# Nanobody design against a DUF2750 domain-containing protein

The starting design was a 119-residue nanobody set against a largely helical surface of a DUF2750 domain-containing protein from Mycobacteriales. All structures and binding outcomes described here were computed, not measured. Residues are numbered sequentially along each chain.

Target: MDETSAGAAAAAILDELVGPFYDADGVTGYLGLDGDDLARMVAAEQVIWVPLAGGTPVFPAWQFPDGRWVDERLLTVWQALRRAAEPWTAACWMCAPSADLDDQTAITYLTRGPRDPRRLDTVLARASEDGARWLQ

Starting nanobody: QVQLVESGGGLVQAGGSLRLSCAASGYTPNIIMLGWYRQAPGKERELVAGIVMLNRRTYYADSVKGRFTISRDNAKNTVYLQMNSLKPEDTAVYYCAAIDADKLFPLYWGQGTQVTVSS

Structure prediction before any mutation:
Amino acid sequence: MDETSAGAAAAAILDELVGPFYDADGVTGYLGLDGDDLARMVAAEQVIWVPLAGGTPVFPAWQFPDGRWVDERLLTVWQALRRAAEPWTAACWMCAPSADLDDQTAITYLTRGPRDPRRLDTVLARASEDGARWLQ
Amino acid sequence: QVQLVESGGGLVQAGGSLRLSCAASGYTPNIIMLGWYRQAPGKERELVAGIVMLNRRTYYADSVKGRFTISRDNAKNTVYLQMNSLKPEDTAVYYCAAIDADKLFPLYWGQGTQVTVSS
Repeated sequence: MDETSAGAAAAAILDELVGPFYDADGVTGYLGLDGDDLARMVAAEQVIWVPLAGGTPVFPAWQFPDGRWVDERLLTVWQALRRAAEPWTAACWMCAPSADLDDQTAITYLTRGPRDPRRLDTVLARASEDGARWLQ
Repeated sequence: QVQLVESGGGLVQAGGSLRLSCAASGYTPNIIMLGWYRQAPGKERELVAGIVMLNRRTYYADSVKGRFTISRDNAKNTVYLQMNSLKPEDTAVYYCAAIDADKLFPLYWGQGTQVTVSS
């Protein structure tokens, strides 16, 4: 009861916050990869992913805002967060609006605004600060 | 290890209010969400209210929307459940739970606090 029902409600909240998601077949079809390639990308943090309850990775759609590949700026932020946090914590961080980012998420701030390198620097500085606090 | 201690339960007349507290110690960034669950006799535990730690997004079960409010005191690592307009059907043991980012289910539970609403 508590592992199934209690976990299902929490997972639904997180799915709404971070989703929608592609499964592995969706990503491999979209990017022209095979399953071994995707598994290597997951292991190398070359794609943004979160595990379902059984461990199966799923892939937030927002990482592909305009193209065929993971947005490089979002991936850089992801990799910085992953040094200090599990995938769901890192993904939730990226989806959290912040006053320091004009009340936008890191995703919107980087992908929907001017292509200014200072924006990435700002997001990375904040990711590093939070990551350092998490490791204390 | 994360430890959770609930307090604030008790007996109250219908229409009254109570405020539950959940003090968290041993906090880790792997705790993605804190939730209040309740279990009435003979029933399954159910999520009543939750708060996502990083973005302060809140969740409420339909049966408590407008009556219950979850909030967080960052300075004290404490989460509160303000329960207003209490009804006899709110009678239950209320548990604070911490949802782990790796396993995506409540990994840590408090001991529970009894809430009894008399008619």

The nanobody's framework residues Y37, L47 and W109 covered target A6 and A9, while its M33, Y59 and I99 met target A10 and I13. Binder I32 and L54 reached a patch around target W88, C92 and W93. Binder R57 formed a salt bridge with target E16.

Each round changed the best design so far, called the template.

## Round 1: L54M and N55D

In CDR2, L54 had rested against target T89, C92 and W93, and N55 against target A96. The calculation disfavored the pair.

No reliable pose emerged. A more flexible side chain or a new negative charge may have suited this mostly nonpolar patch poorly.

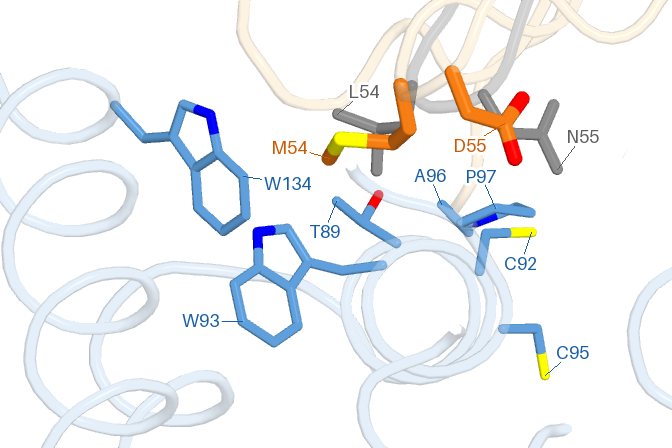
L54M and N55D near target T89, C92, W93 and A96, with old side chains gray, new ones orange and target residues blue. The close-ups each come from a single predicted structure, whose polar contacts are dashed; only those that persist from model to model count as bonds in the text.

## Round 2: M33V and L104Y

M33 in CDR1 had touched target A10 and I13, and L104 in CDR3 had touched target L52 and W88. This variant was strongly disfavored.

It could not be placed with confidence. Valine may have been too short or tyrosine too bulky, but their effects could not be separated.

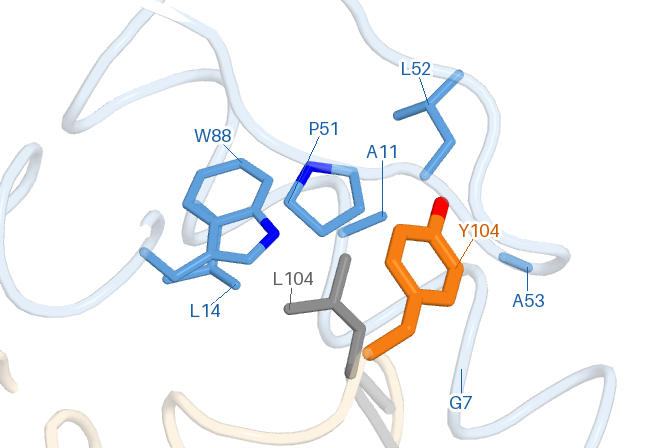
L104Y beside target L52, A53 and W88.

## Round 3: D102R and F105L

In CDR3, D102 had sat near the like charge of target E86, while F105 had only grazed target E3 and G7. The calculation strongly favored the changes, and both entered the template.

R102 lay against target E86, L105 remained peripheral, and binder R57 lost its packing on target E16. Relief of charge repulsion was a plausible reason for the gain, although F105L may also have contributed.

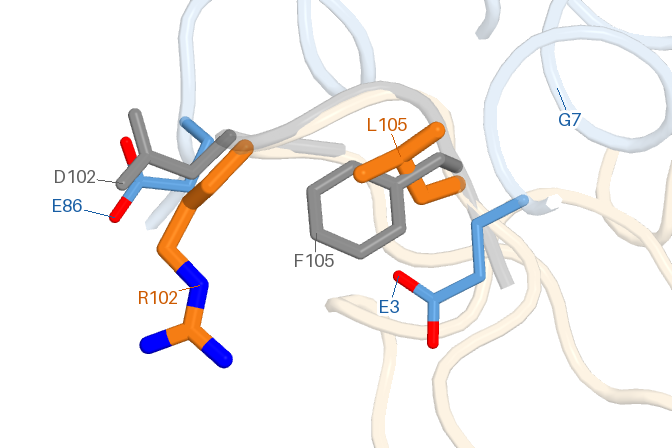
D102R and F105L with target E3, G7 and E86.

## Round 4: M33L and V52L

In the template, M33 contacted target A10, I13 and L14, and V52 in CDR2 contacted target L17. The pair was disfavored.

L33 kept target A10 and I13 but not L14, and binder L52 stayed on target L17. Binder L107 and W109 gained contacts with target A6 and E3, but binder P29 lost its backbone hydrogen bond to target T89, and binder I32 and N55 left target C92 and L17. The new shapes may have shifted the loops.

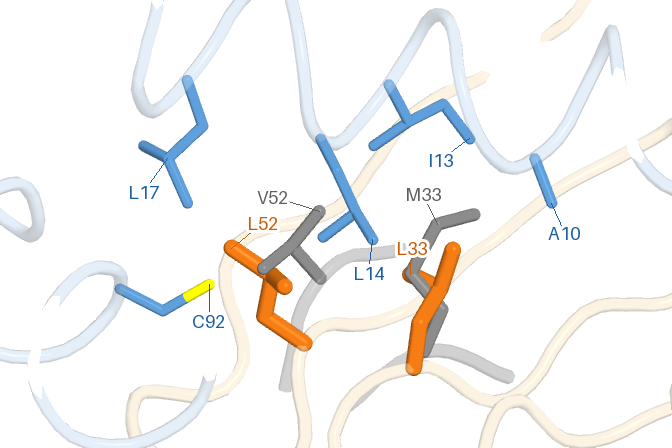
M33L and V52L with target A10, I13, L14 and L17.

## Round 5: L104G

This change removed a CDR3 side chain that had leaned on target W88. The calculation disfavored it.

G104 only brushed target L52 and A53. Binder N30 gained hydrogen bonds to target T89 and the backbone of E86, while binder I32 and P106 lost target C92 and A6. The new polar contacts apparently did not make up for the lost hydrophobic packing.

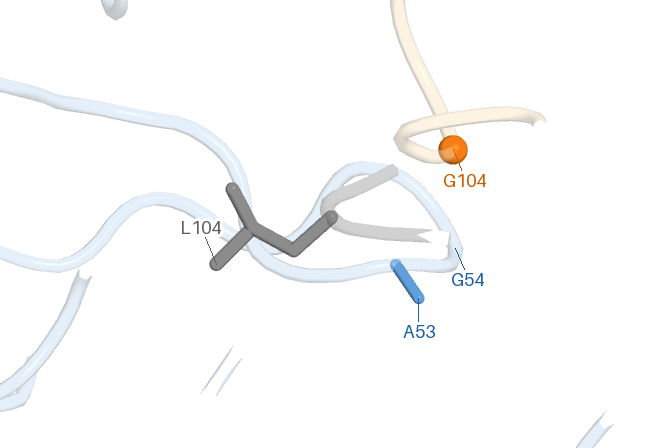
L104G near target A53 and G54, with the old binder laid onto the new pose.

## Round 6: I99L and L104G

Within CDR3, I99 had contacted target A10, and L104 target W88. This combination was favored by the calculation and became the template.

L99 reached target L14 as well as A10, and G104 skimmed target A53. The gains and losses elsewhere matched round 5. Since only I99L distinguished the two variants, it accounted for the reversal, probably because leucine branches farther from the backbone and fitted the target helix better. Whether glycine helped alongside it remained unknown.

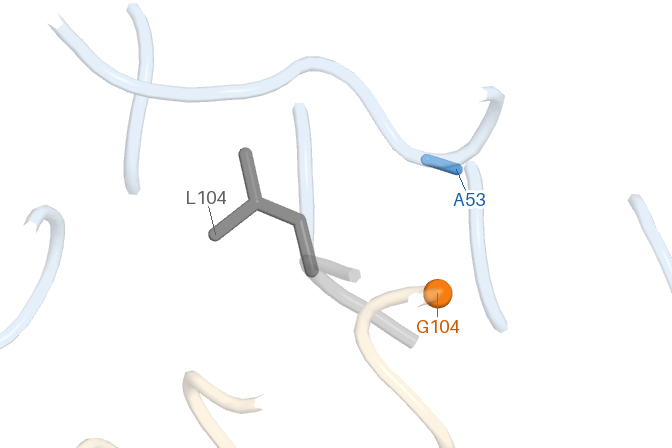
L104G near target A53, with the old binder superimposed on the new pose.

## Round 7: M33L

The CDR1 methionine had lain against target A10 and I13. The calculation favored leucine, which was carried forward.

L33 had the same partners, so the contacts did not explain the gain. A less flexible side chain may have covered the patch at a lower cost in conformational freedom. The result cast suspicion on V52L in round 4, though the template had changed since then.

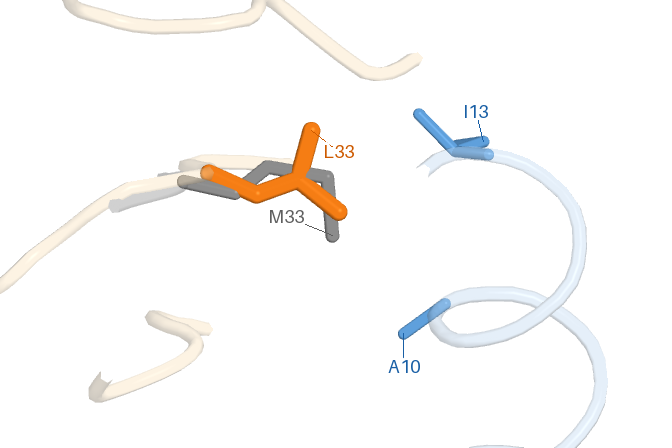
M33L against target A10 and I13.

## Round 8: I31V and V52L

I31 in CDR1 had made no lasting contact with the target, and V52 in CDR2 had touched target L17. Together the changes were strongly disfavored.

V31 stayed off the interface, binder L52 added target I13, and binder L105 lost its contact with target A53. The larger residue at 52 may have disturbed the seating, or valine may have given CDR1 less internal support.

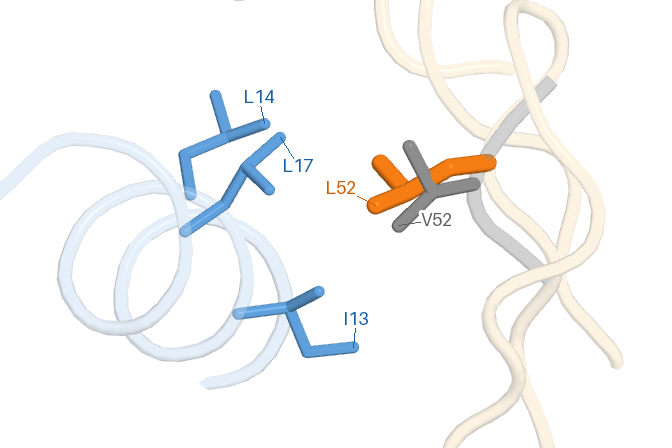
V52L beside target I13, L14 and L17.

## Round 9: V52L and M53L

Of these CDR2 neighbors, V52 had met target L17, while M53 had no consistent target partner. The calculation strongly disfavored the variant.

Binder L52 made only glancing contact with target L14 and L17, and binder L53 remained unengaged. Binder N30 lost its packing on target E86 and its hydrogen bond to target T89, and binder Y59 left target E16. Reshaping CDR2 may have moved distant parts of the interface.

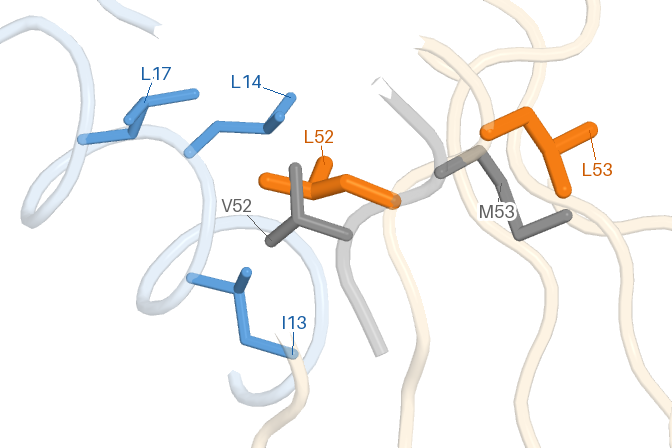
V52L and M53L with target I13, L14 and L17.

## Round 10: I32L and V52L

I32 in CDR1 had nestled among target L14, W88, T89 and C92, and V52 had rested on target L17. The result was disfavored relative to the template.

L32 no longer reached target C92. Binder L52 added target I13, but binder Y59 and L105 lost target E16 and A53. Every variant containing V52L had now fared poorly, suggesting limited room there, although that change was never made alone.

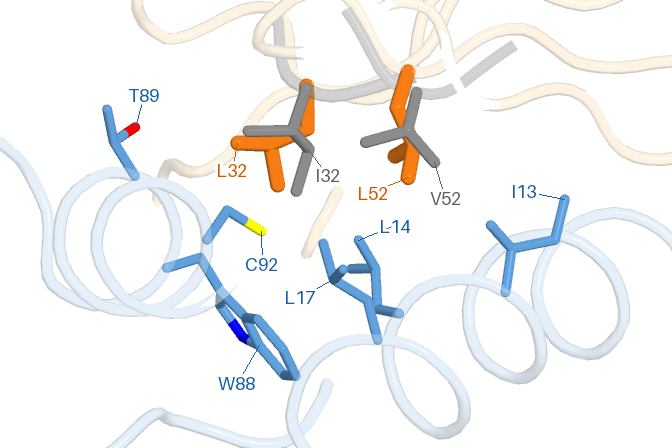
I32L and V52L among target I13, L14, L17, W88, T89 and C92.

## Round 11: Y59V and G104A

Y59 in CDR2 had spanned target I13 and E16, while G104 in CDR3 had scarcely reached target A53. The calculation disfavored this pair by a wide margin.

V59 kept only target I13. A104 settled on target A53, which binder L105 no longer touched, and binder I32 lost target L14. Either the missing aromatic ring or the loss of glycine's backbone freedom could have been responsible.

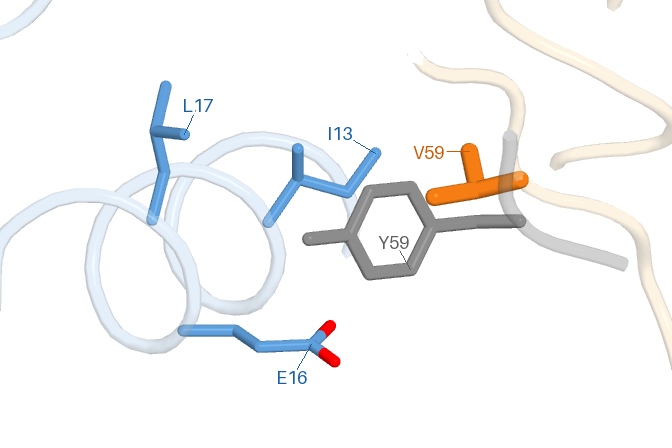
Y59V next to target I13, E16 and L17.

## Round 12: I32K and L33T

In CDR1, I32 had contacted target L14, W88, T89 and C92, and L33 target A10 and I13. These changes were heavily disfavored.

The calculation found no dependable pose. Burying a charge and a hydroxyl group against largely nonpolar surfaces probably cost too much, as both would lose water with few polar partners to replace it.

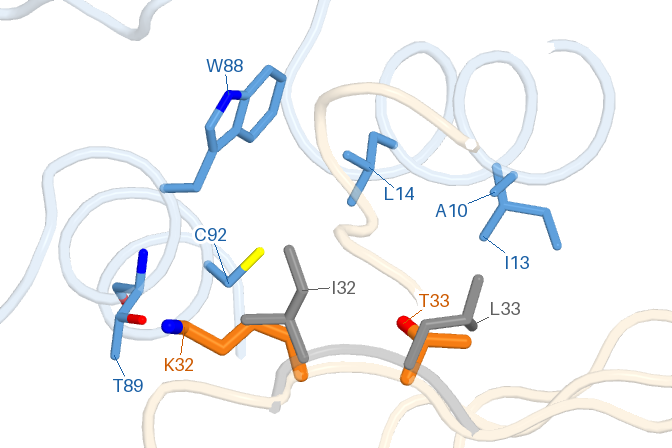
I32K and L33T laid onto the earlier design's pose, near target A10, I13, L14, W88 and C92.

## Round 13: L33F and Y59V

Binder L33 had covered target A10 and I13, and binder Y59 target I13 and E16. The calculation neither favored nor disfavored the pair, and the template stayed as it was.

F33 kept leucine's partners, while V59 held only target I13. Binder V52 gained target I13 and L14, binder N55 gained target L17, and binder L99 lost target A10 and L14. Packing seemed to have been redistributed without net benefit. Y59V was therefore tolerable here, suggesting either that F33 compensated or that G104A had caused the trouble in round 11.

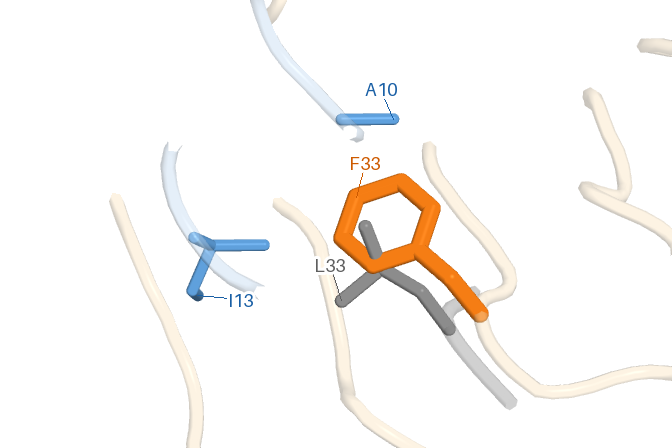
L33F against target A10 and I13.

## Round 14: L34M and N55S

L34 in CDR1 had no persistent target contact, and N55 in CDR2 had touched target loop residues A96 and P97. The calculation favored the pair, and both joined the template.

M34 stayed off the interface and S55 kept only target A96. Binder E44 no longer sat near the like charge of target D2, and binder L99 lost target A10. Reduced repulsion, an easier fit at the loop or altered internal packing might have helped, but the contacts gave no clear answer.

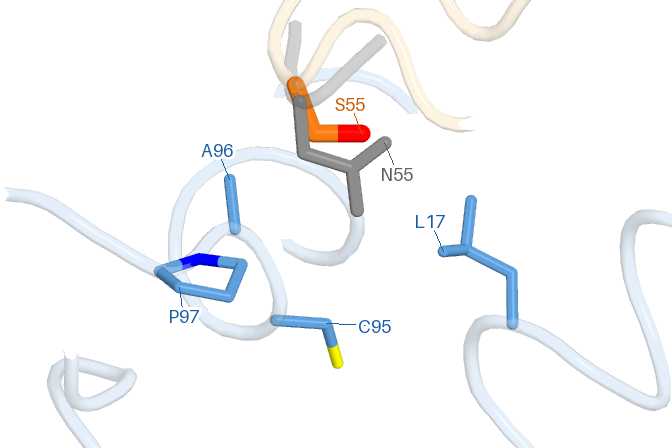
N55S near target A96 and P97.

## Round 15: P29I and L33F

Within CDR1, P29 had rested on target W134, and L33 on target A10 and I13. The variant was disfavored by the calculation.

Both new residues kept those partners. Binder R57 gained packing on target E16, while binder I32 lost target C92. Removing proline's constraint may have loosened CDR1, although the bulk of phenylalanine could also have mattered.

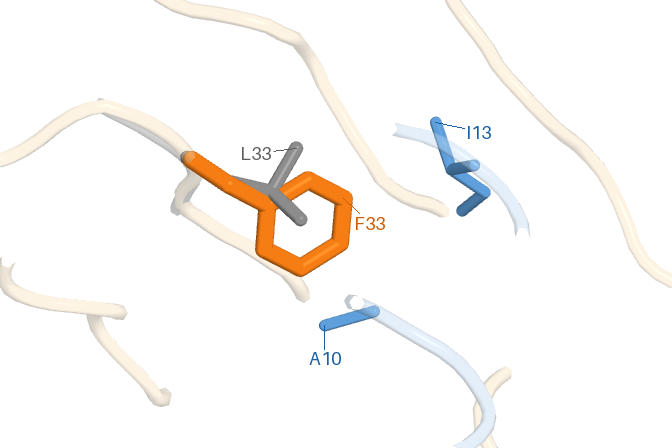
L33F beside target A10 and I13.

## Round 16: N30K and Y59M

N30 in CDR1 had hydrogen-bonded to target T89 and the backbone of E86, and Y59 in CDR2 had lain across target I13 and E16. The calculation strongly disfavored replacing them.

No trustworthy pose was obtained. Lysine probably could not reproduce the short amide's hydrogen bonds, but its effect was not separable from the loss of tyrosine.

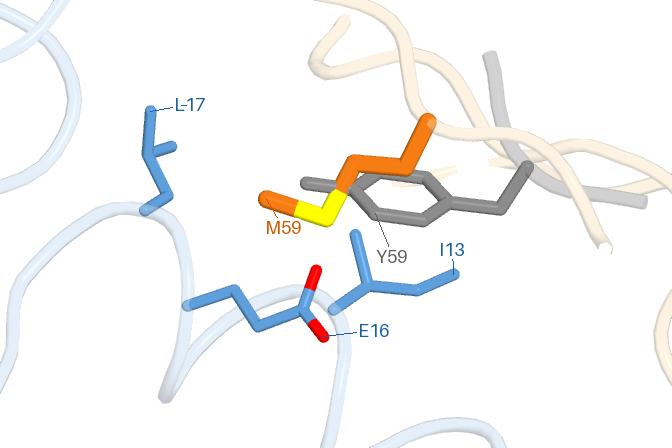
Y59M with target I13, E16 and L17.

## Round 17: L99R

L99 in CDR3 had pressed against target L14. Arginine was strongly disfavored in its place.

R99 hardly met target A11 and L14. Binder L33, R45 and W109 gained contacts, but binder N30 lost its hydrogen bond to the target E86 backbone, and binder L105 left target W88. A long, charged side chain likely fitted this hydrophobic site poorly and unsettled the surrounding loops.

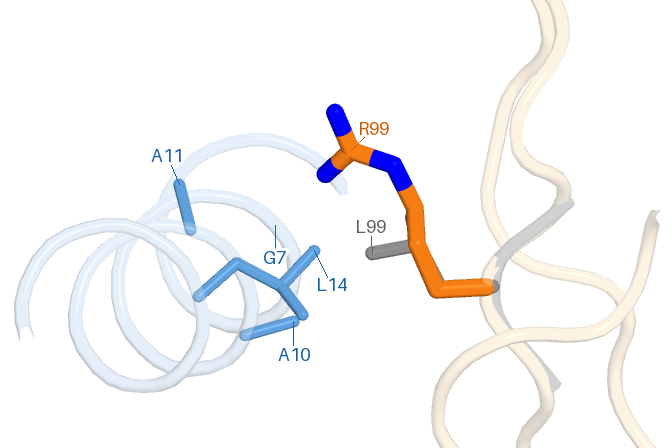
L99R among target G7, A10, A11 and L14.

## The best design

The round 14 template was the best overall, strongly favored by the calculation over the start and with a confidently predicted interface. It carried M33L, L34M, N55S, I99L, D102R, L104G and F105L.

Final nanobody: QVQLVESGGGLVQAGGSLRLSCAASGYTPNIILMGWYRQAPGKERELVAGIVMLSRRTYYADSVKGRFTISRDNAKNTVYLQMNSLKPEDTAVYYCAALDARKGLPLYWGQGTQVTVSS

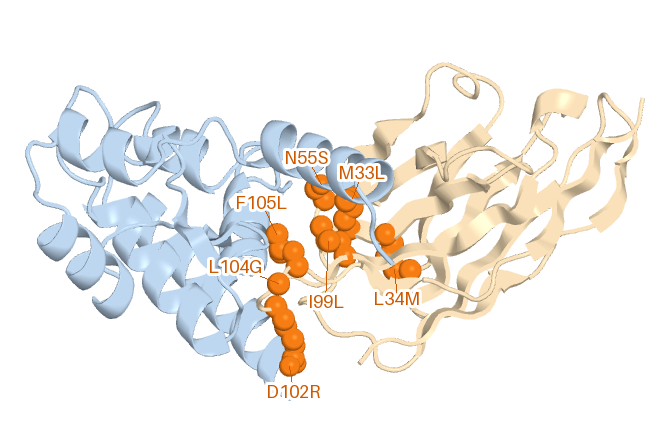
The whole final complex, with the target pale blue, the binder pale orange and side chains that differ from the start as orange spheres.

## What this target wants from a binder

The predictions favored closely fitted aliphatic side chains along target A10, I13, L14 and L17. The clearest evidence supported leucine at binder positions 33 and 99, with valine retained at 52. Binder I32 bridged that helix and the target's W88 to C92 patch, flanked by binder L54 on target C92 and W93 and binder L105 on target A53 and W88. The framework covered target A6 and A9, though its residues were never varied.

Around this core, the favored design kept binder P29 on target W134, a short hydrogen-bonding amide at 30 for target E86 and T89, and binder R57 and Y59 at target E16. It had small residues at 55 and 104 and arginine instead of an acid at 102, each adopted only alongside another change. In the final model, binder A101 rather than R102 lay against target E86.

The predictions argued against charge at binder position 99 and, from paired changes only, against polar residues at 32 and 33, leucine at 52 and lysine at 30. Changes were best judged in context, since L104G was disfavored alone yet belonged to the best design.